Student: How can a nanobody grip a site made mostly of loops, where oily side chains mingle with backbone groups and scattered charges?

The target is an SgcJ/EcaC family oxidoreductase: MDLDSSIESIVSTIENGWNEKKGEKYAEAFTEDAEFISITGKYLSGKNEITEWHNDIFEGVYSNTMLKVTVERTRQITDEIASVDSHFEFLQKGGTYFAPGWVLSHAVLKNTNEGWKILQLNNTVPYEPSR

The starting nanobody is: QVQLVESGGGLVQAGGSLRLSCAASESISSKFWMGWFRQAPGPEREFVATIIIGGGYTYYRNSVKGRFTISRDNAKNTVYLQMNNMKPEDTAVYYCAALKVDYSSKSDELLYWGQGTQVTVSS

Structure prediction before any mutation:
């Protein structure tokens, strides 16, 4: 599977998982040993923790939000490693932003037997998130 | 444990103004965001406004943009909601909420709620 097709699949998987409020679907985009750093600095180690944390936030204030992912740039570093920078927009019902609005997401991808998957994902709140 | 106490609710005529206050039992500088939610008779609390404490960035429900303003006073450990040009559909119990980050817990994110304050807008 080429990198661009895998990235499209990853984006769809993440959006569908969030929008269905299913942490296990969201986490399908990740490797089993993936690492995740949230905008508040929480470290999640492995697909299980990523799943459980997302299920927890889907039961709280994020339960009525939608996620929209826009890929900004892609860099293939080696045959086995790539990075992707994306905007993750958190939208409330009616299409307006919910805090923090959007984040810059930096993902490191690993080429696996099942195609490219997220090995590491770090989210950053930009200095001026209202744009 | 963080305690949040809302005040400033009451009865107001359509077109009028109220200011809600949310006093926190500890420094608000340790919170990631604080905000206001409201619940009318019906199924769920709806988002009204939030402020990211560190940067002061604010977010509003579309129906209140231009009428409501969230602000904070770190010295008083208080978040405010100034509500202008109020409408009958603004009638609800208003709840203060705070997201505290606690790196020592498994969840890392602790969500706290106030007890609520009633706001009634008469037509």
């Amino acid at each position: 599977m080429d990198l661009d097709s895998s990235i499209e699949s990853i984006v769809s998987t993440i959006e569908n998982g969030w929008n269905e409020k299913k942490g296990e679907k969201y986490a399908e985009a990740f490797t089993e040993d993936a690492e995740f750093i949230s905008i508040t600095g929480k470290y999640l180690s492995g697909k299980n923790e990523i799943t459980e944390w997302h299920n927890d936030i889907f039961e709280g204030v994020y339960s009525n939000t939608m996620l929209k992912v826009t890929v900004e740039r892609t860099r293939q570093i080696t045959d086995e490693i790539a990075s992707v920078d994306s905007h993750f927009e958190f939208l409330q019902k009616g299409g307006t932003y919910f805090a923090p609005g959007w984040v810059l997401s930096h993902a490191v991808l690993k080429n696996t037997n099942e195609g490219w998957k997220i090995l590491q994902l770090n989210n950053t709140v930009p200095y001026e998130p209202s744009r | 444990q963080v305690q949040l106490v809302e005040s400033g609710g009451g009865l107001v005529q359509a077109g009028g103004s109220l200011r809600l206050s949310c006093a926190a039992s500890e420094s608000i500088s340790s919170k990631f965001w604080m905000g206001w939610f409201r619940q009318a008779p019906g199924p769920e609390r709806e988002f009204v406004a939030t402020i990211i404490i560190g940067g002061g960035y604010t977010y509003y429900r579309n129906s209140v943009k231009g009428r409501f303003t969230i602000s904070r006073d770190n010295a008083k450990n208080t978040v405010y909601l100034q509500m202008n040009n109020m409408k009958p559909e603004d009638t609800a119990v208003y709840y203060c909420a705070a997201l505290k980050v606690d790196y020592s817990s498994k969840s890392d994110e602790l969500l706290y709620w106030g007890q609520g304050t009633q706001v009634t807008v008469s037509s």

Tutor: It has to combine packing with polar pairing. Numbering each chain sequentially, binder F37 and F47 start against target F98, binder F32 lies on target I39 and T40, and binder D108 pairs with target K42. All structures and binding changes here are computed rather than measured. Each variant is compared with the baseline, the best design so far.

Student: Is Y103->R likely to gain or lose affinity?

Tutor: A gain is predicted, making this the baseline. In CDR3, arginine keeps tyrosine's hydrogen bond to the target's T40 backbone. Elsewhere, binder F32 gains target V125 and binder Y59 loses target P100, so the contacts give no clear cause.

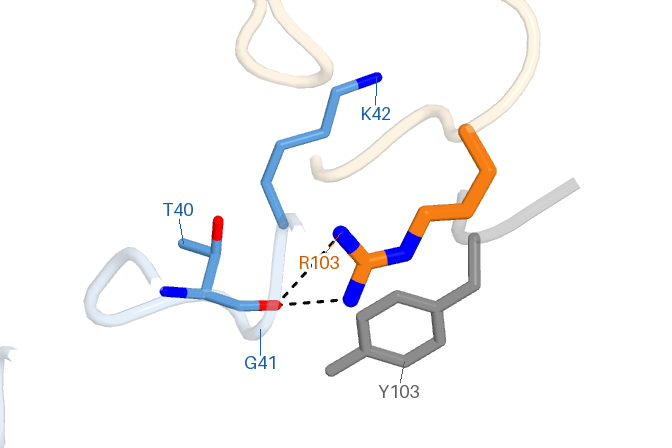
Y103->R, with the old side chain gray, the new one orange and target T40, G41 and K42 blue. Throughout, dashed lines are the polar contacts of just the one model drawn; the text counts only contacts that most of the models share.

Student: What happens to binding with R103->N?

Tutor: Predicted binding decreases. No reliable pose emerges, but asparagine may be too short to reach the target's T40 backbone.

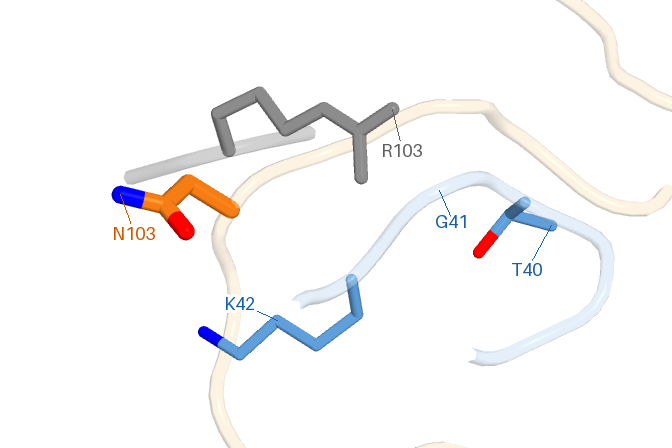
R103->N, overlaid on the earlier pose beside target T40, G41 and K42.

Student: Is weaker binding predicted for R103->L?

Tutor: Yes, far weaker binding is predicted. The pose is uncertain, though leucine's side chain cannot donate arginine's hydrogen bond to target T40.

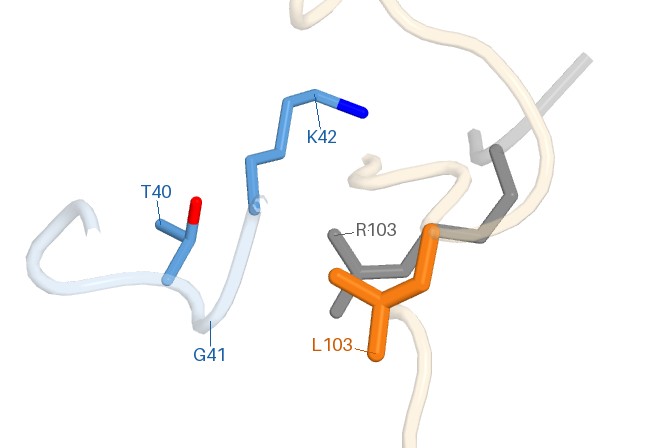
R103->L beside target T40, G41 and K42.

Student: Does D108->I compromise binding?

Tutor: Yes, severely in the model, leaving no dependable pose. This CDR3 aspartate forms a salt bridge with target K42, and removing its charge probably explains the loss.

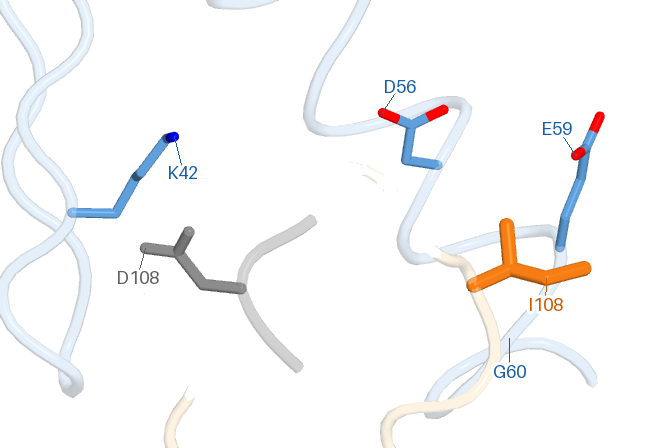
D108->I, overlaid on the earlier pose near target K42 and D56.

Student: Should Y57->F/L99->I/L111->I gain or lose affinity?

Tutor: A large loss is predicted. In the baseline, CDR2's Y57 rests on target Y127, and both CDR3 leucines meet target V61. Isoleucine's earlier branching might spoil that fit, but the pose is unresolved and no single swap can be blamed.

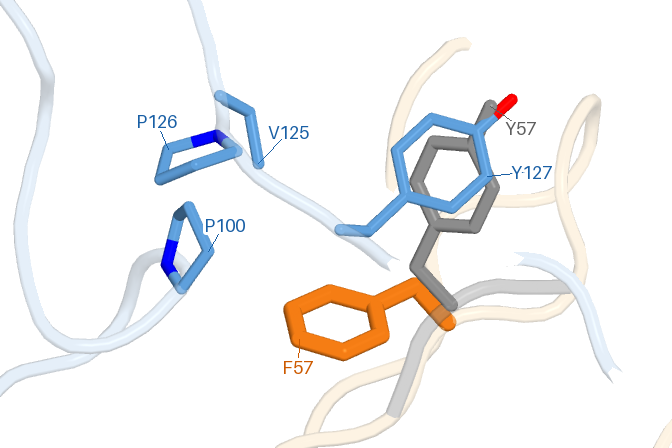
Y57->F near target P100, V125, P126 and Y127.

Student: If R103->Q is introduced, what happens?

Tutor: Modelled binding decreases, so arginine stays. Glutamine loses the bond to target T40 and finds no lasting partner, while binder E44 leaves target K93. Polarity alone seems insufficient here.

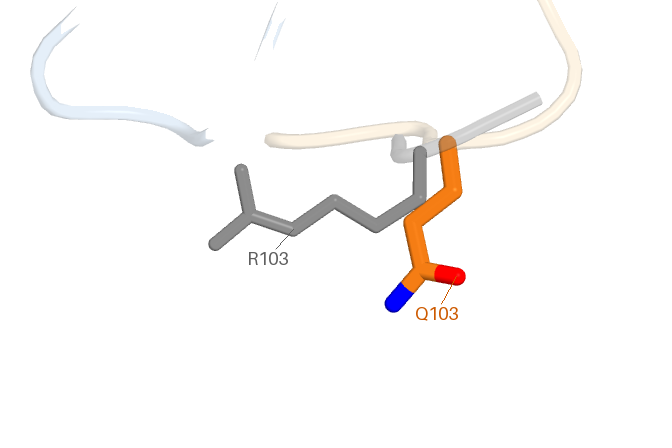
R103->Q, with the old binder overlaid on the new pose and no target residue close enough to draw.

Student: Would you expect S107->P to bind less well?

Tutor: Yes, much weaker binding is expected, with no clear pose. This CDR3 serine touches target D56 and hydrogen-bonds through its backbone to target W53. Proline restricts the backbone and lacks an amide hydrogen, which may disrupt that arrangement.

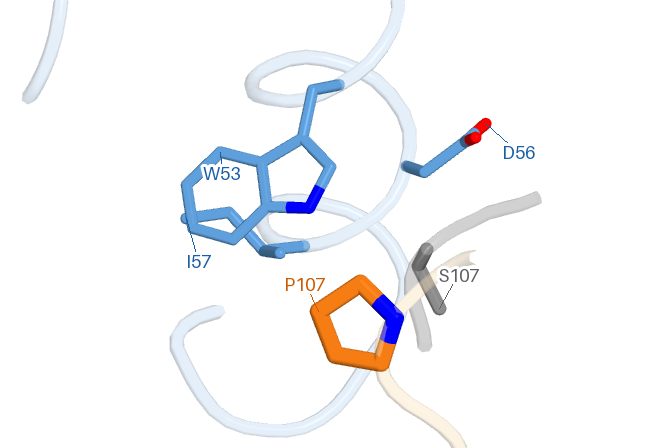
S107->P near target W53, D56 and I57.

Student: Does Y59->V compromise binding?

Tutor: No, it's a predicted improvement and joins the baseline. The CDR2 tyrosine contacts target V125 and bonds to the P126 backbone, whereas valine sits against target Y97 and G101. Binder F47 gains target F98 as binder Y57 loses target Y127. The smaller side chain may let the target's aromatic loop settle closer.

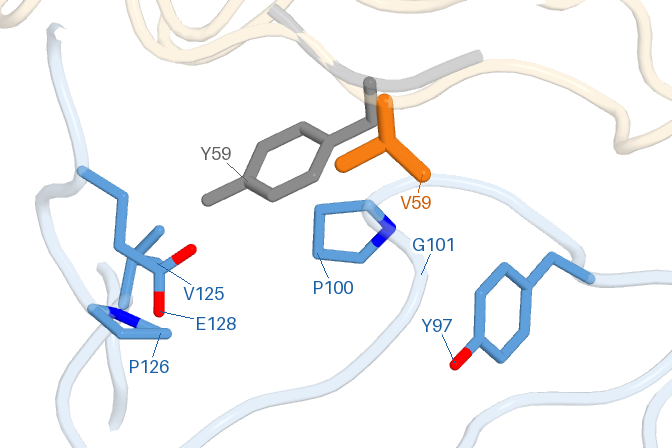
Y59->V among target Y97, G101, V125 and P126.

Student: Is I53->M/Y57->R/S107->N likely to gain or lose affinity?

Tutor: It is predicted to lose a great deal. Binder position 57 trades target V125 for backbone bonds to P100 and W102, packing against W102 and a salt bridge with E128. Binder 53 still lacks a steady partner, and 107 still grazes target D56. Binder F32 and R45 lose target V125 and Q92 respectively, which may outweigh the attractive new contacts.

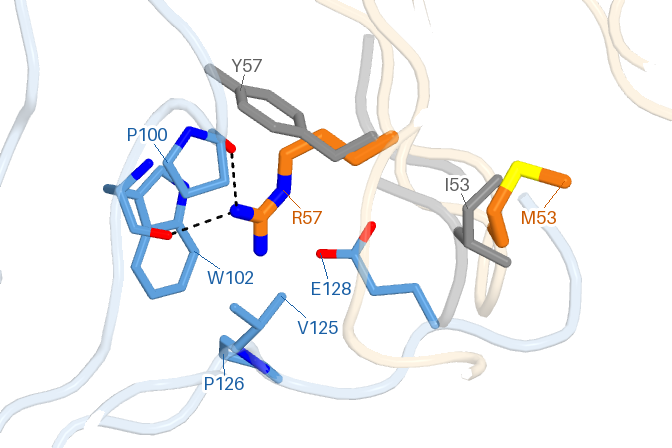
Y57->R/I53->M, with the old binder overlaid on the new pose near target P100, W102 and E128.

Student: What does L110->K do to binding?

Tutor: Computed binding falls sharply. Neither residue at this CDR3 position holds onto the target, yet the pose shifts, and binder F47, T50 and I52 lose contacts with target Q92, A99 and V125 respectively. Leucine may support the binder's own loop shape.

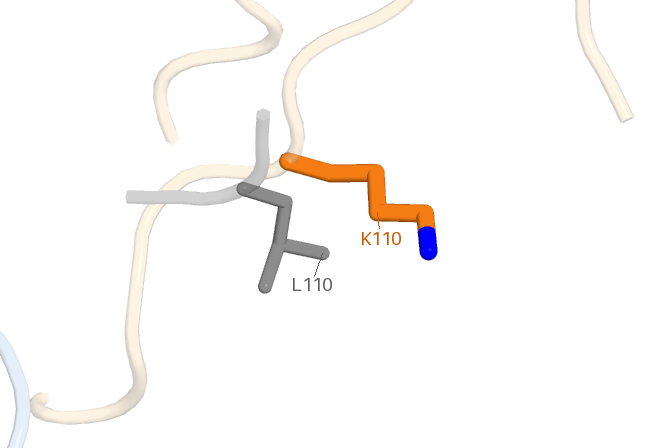
L110->K, with no target residue close enough to draw.

Student: Would weaker binding be expected with F32->Y?

Tutor: Yes, far weaker binding is predicted, without a trustworthy pose. This CDR1 phenylalanine nestles against target I39, T40 and V125, where an added hydroxyl may lack room or a partner.

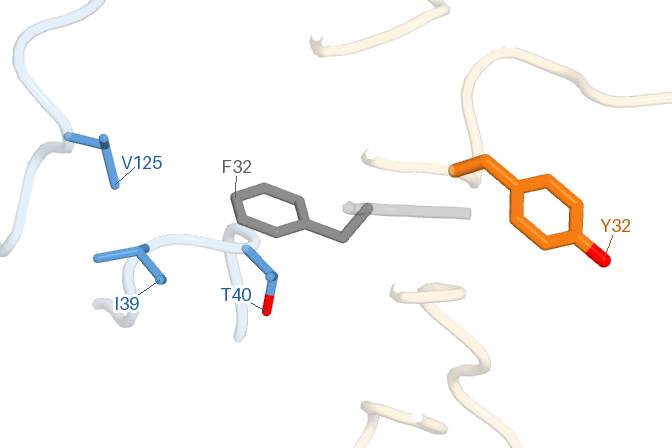
F32->Y beside target I39, T40 and V125.

Student: Does G55->N/Y57->R/S107->N compromise binding?

Tutor: Yes, according to the prediction. Binder positions 55 and 107 lose their faint contacts with target Y127 and D56, and 57 leaves target V125 to merely brush E128. Binder F32 also loses target V125. Binder D108 stops packing against target K42 while binder R103 approaches that lysine, possibly adding repulsion.

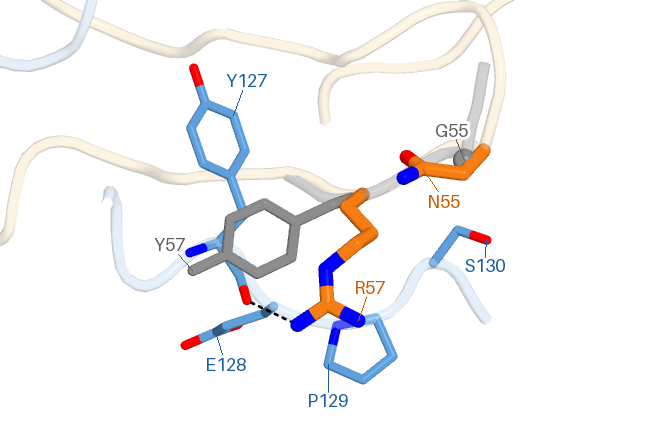
Y57->R/G55->N, with the old binder overlaid on the new pose near target Y127 and E128.

Student: Should I53->M/G55->N/Y57->R gain or lose affinity?

Tutor: A large gain is predicted, and all three CDR2 swaps enter the baseline. Where glycine only grazes target Y127, asparagine packs against it and bonds to the V125 backbone. Arginine keeps target V125, adds W102 and P126, and bonds to the W102 backbone. Position 53 still has no steady contact. Both earlier Y57->R combinations contain S107->N, which casts suspicion on it, but no variant isolates any of these swaps.

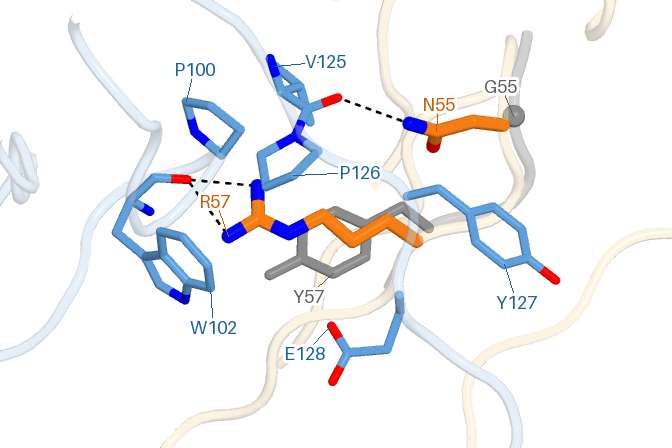
Y57->R/G55->N among target W102, V125, P126 and Y127.

Student: What happens with V101->Y?

Tutor: Predicted binding drops steeply, and the pose becomes uncertain. This CDR3 valine rests on target T40, where an aromatic ring may be too bulky.

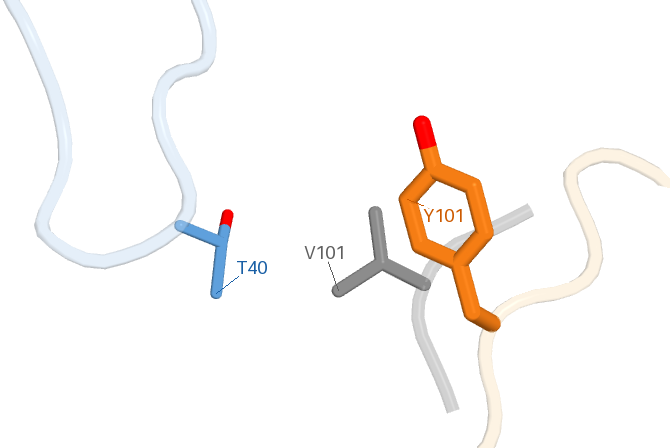
V101->Y, overlaid on the earlier pose beside target T40.

Student: Would you expect L99->Q to bind less well?

Tutor: Yes, much weaker binding is expected. Binder L99 makes a hydrophobic contact with target V61 that a polar amide probably replaces poorly, though no reliable pose shows this.

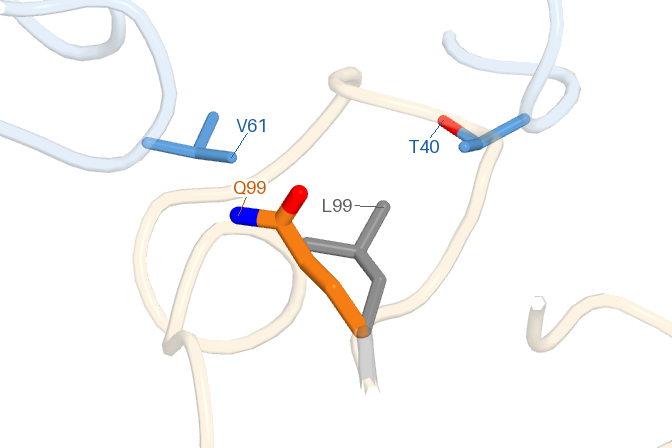
L99->Q, overlaid on the earlier pose near target T40 and V61.

Student: Does F32->R compromise binding?

Tutor: Yes, greatly in the model, with no settled pose. It puts a charge where phenylalanine covers target I39, T40 and V125. Together with the tyrosine result, this suggests that the patch prefers a nonpolar partner.

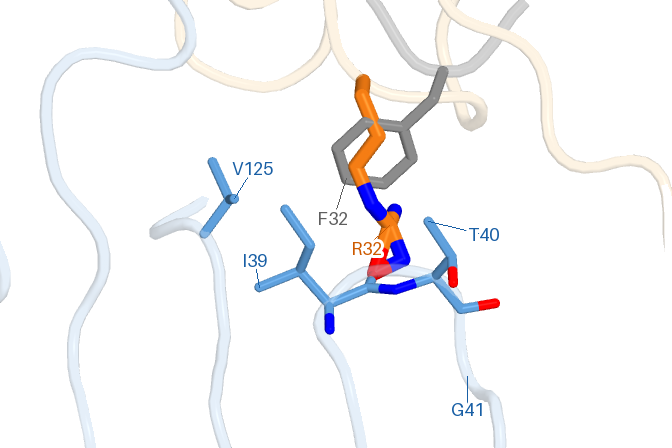
F32->R near target I39, T40, G41 and V125.

Student: Is T58->I likely to gain or lose affinity?

Tutor: Likely neither; predicted affinity holds, and the baseline is unchanged. The CDR2 threonine has no lasting target contact, and isoleucine only skims target E128. Binder I52 gains target P100 and binder N55 bonds to the target's P126 backbone, without evident benefit.

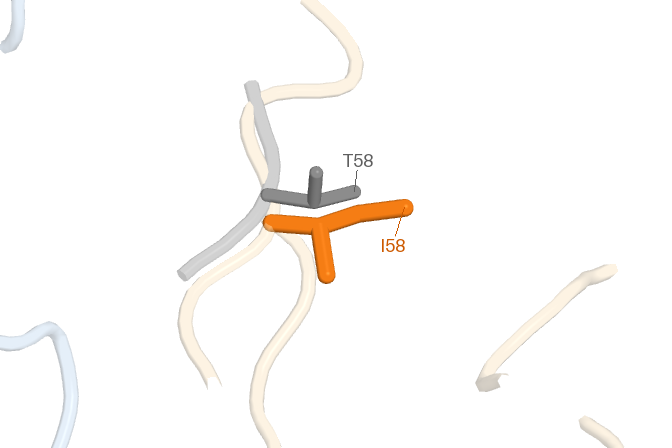
T58->I, with no target residue close enough to draw.

Student: Which design is best overall?

Tutor: The one carrying I53->M/G55->N/Y57->R/Y59->V/Y103->R. It is predicted to bind far better than the start, with a confidently modelled interface.

Its sequence is: QVQLVESGGGLVQAGGSLRLSCAASESISSKFWMGWFRQAPGPEREFVATIIMGNGRTVYRNSVKGRFTISRDNAKNTVYLQMNNMKPEDTAVYYCAALKVDRSSKSDELLYWGQGTQVTVSS

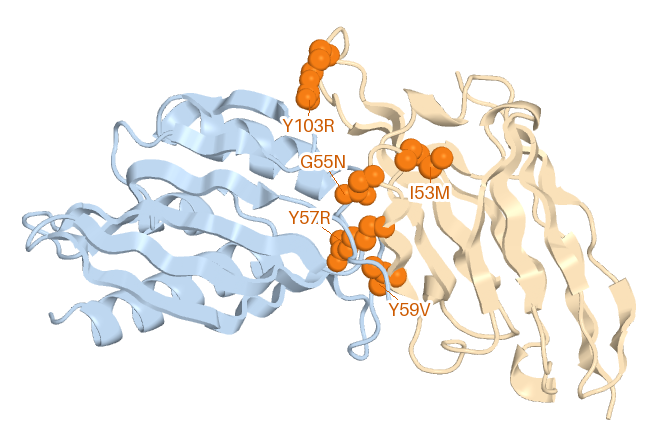
The whole final complex, with the target pale blue, the binder pale orange and side chains that differ from the start as orange spheres.

Student: What does this target want from a binder?

Tutor: The predictions favor closely fitted nonpolar side chains: binder F32 on target I39, T40 and V125, binder V101 on target T40, and binder L99 and L111 on target V61. Framework F37 and F47, with a compact V59, cover the target's Y97 to A99 stretch.

Around that packing, they favor an acidic binder D108 opposite target K42, and hydrogen-bond donors that reach the target's backbone: binder R103 to T40, N55 to V125 and R57 to W102. The last two are favored only as a set with binder M53.

They disfavor shorter replacements for binder R103, polarity at 32 or 99, bulk at 101, proline at 107 and losing the charge at 108. They also favor keeping binder L110 over lysine, even though it has no steady contact with the target.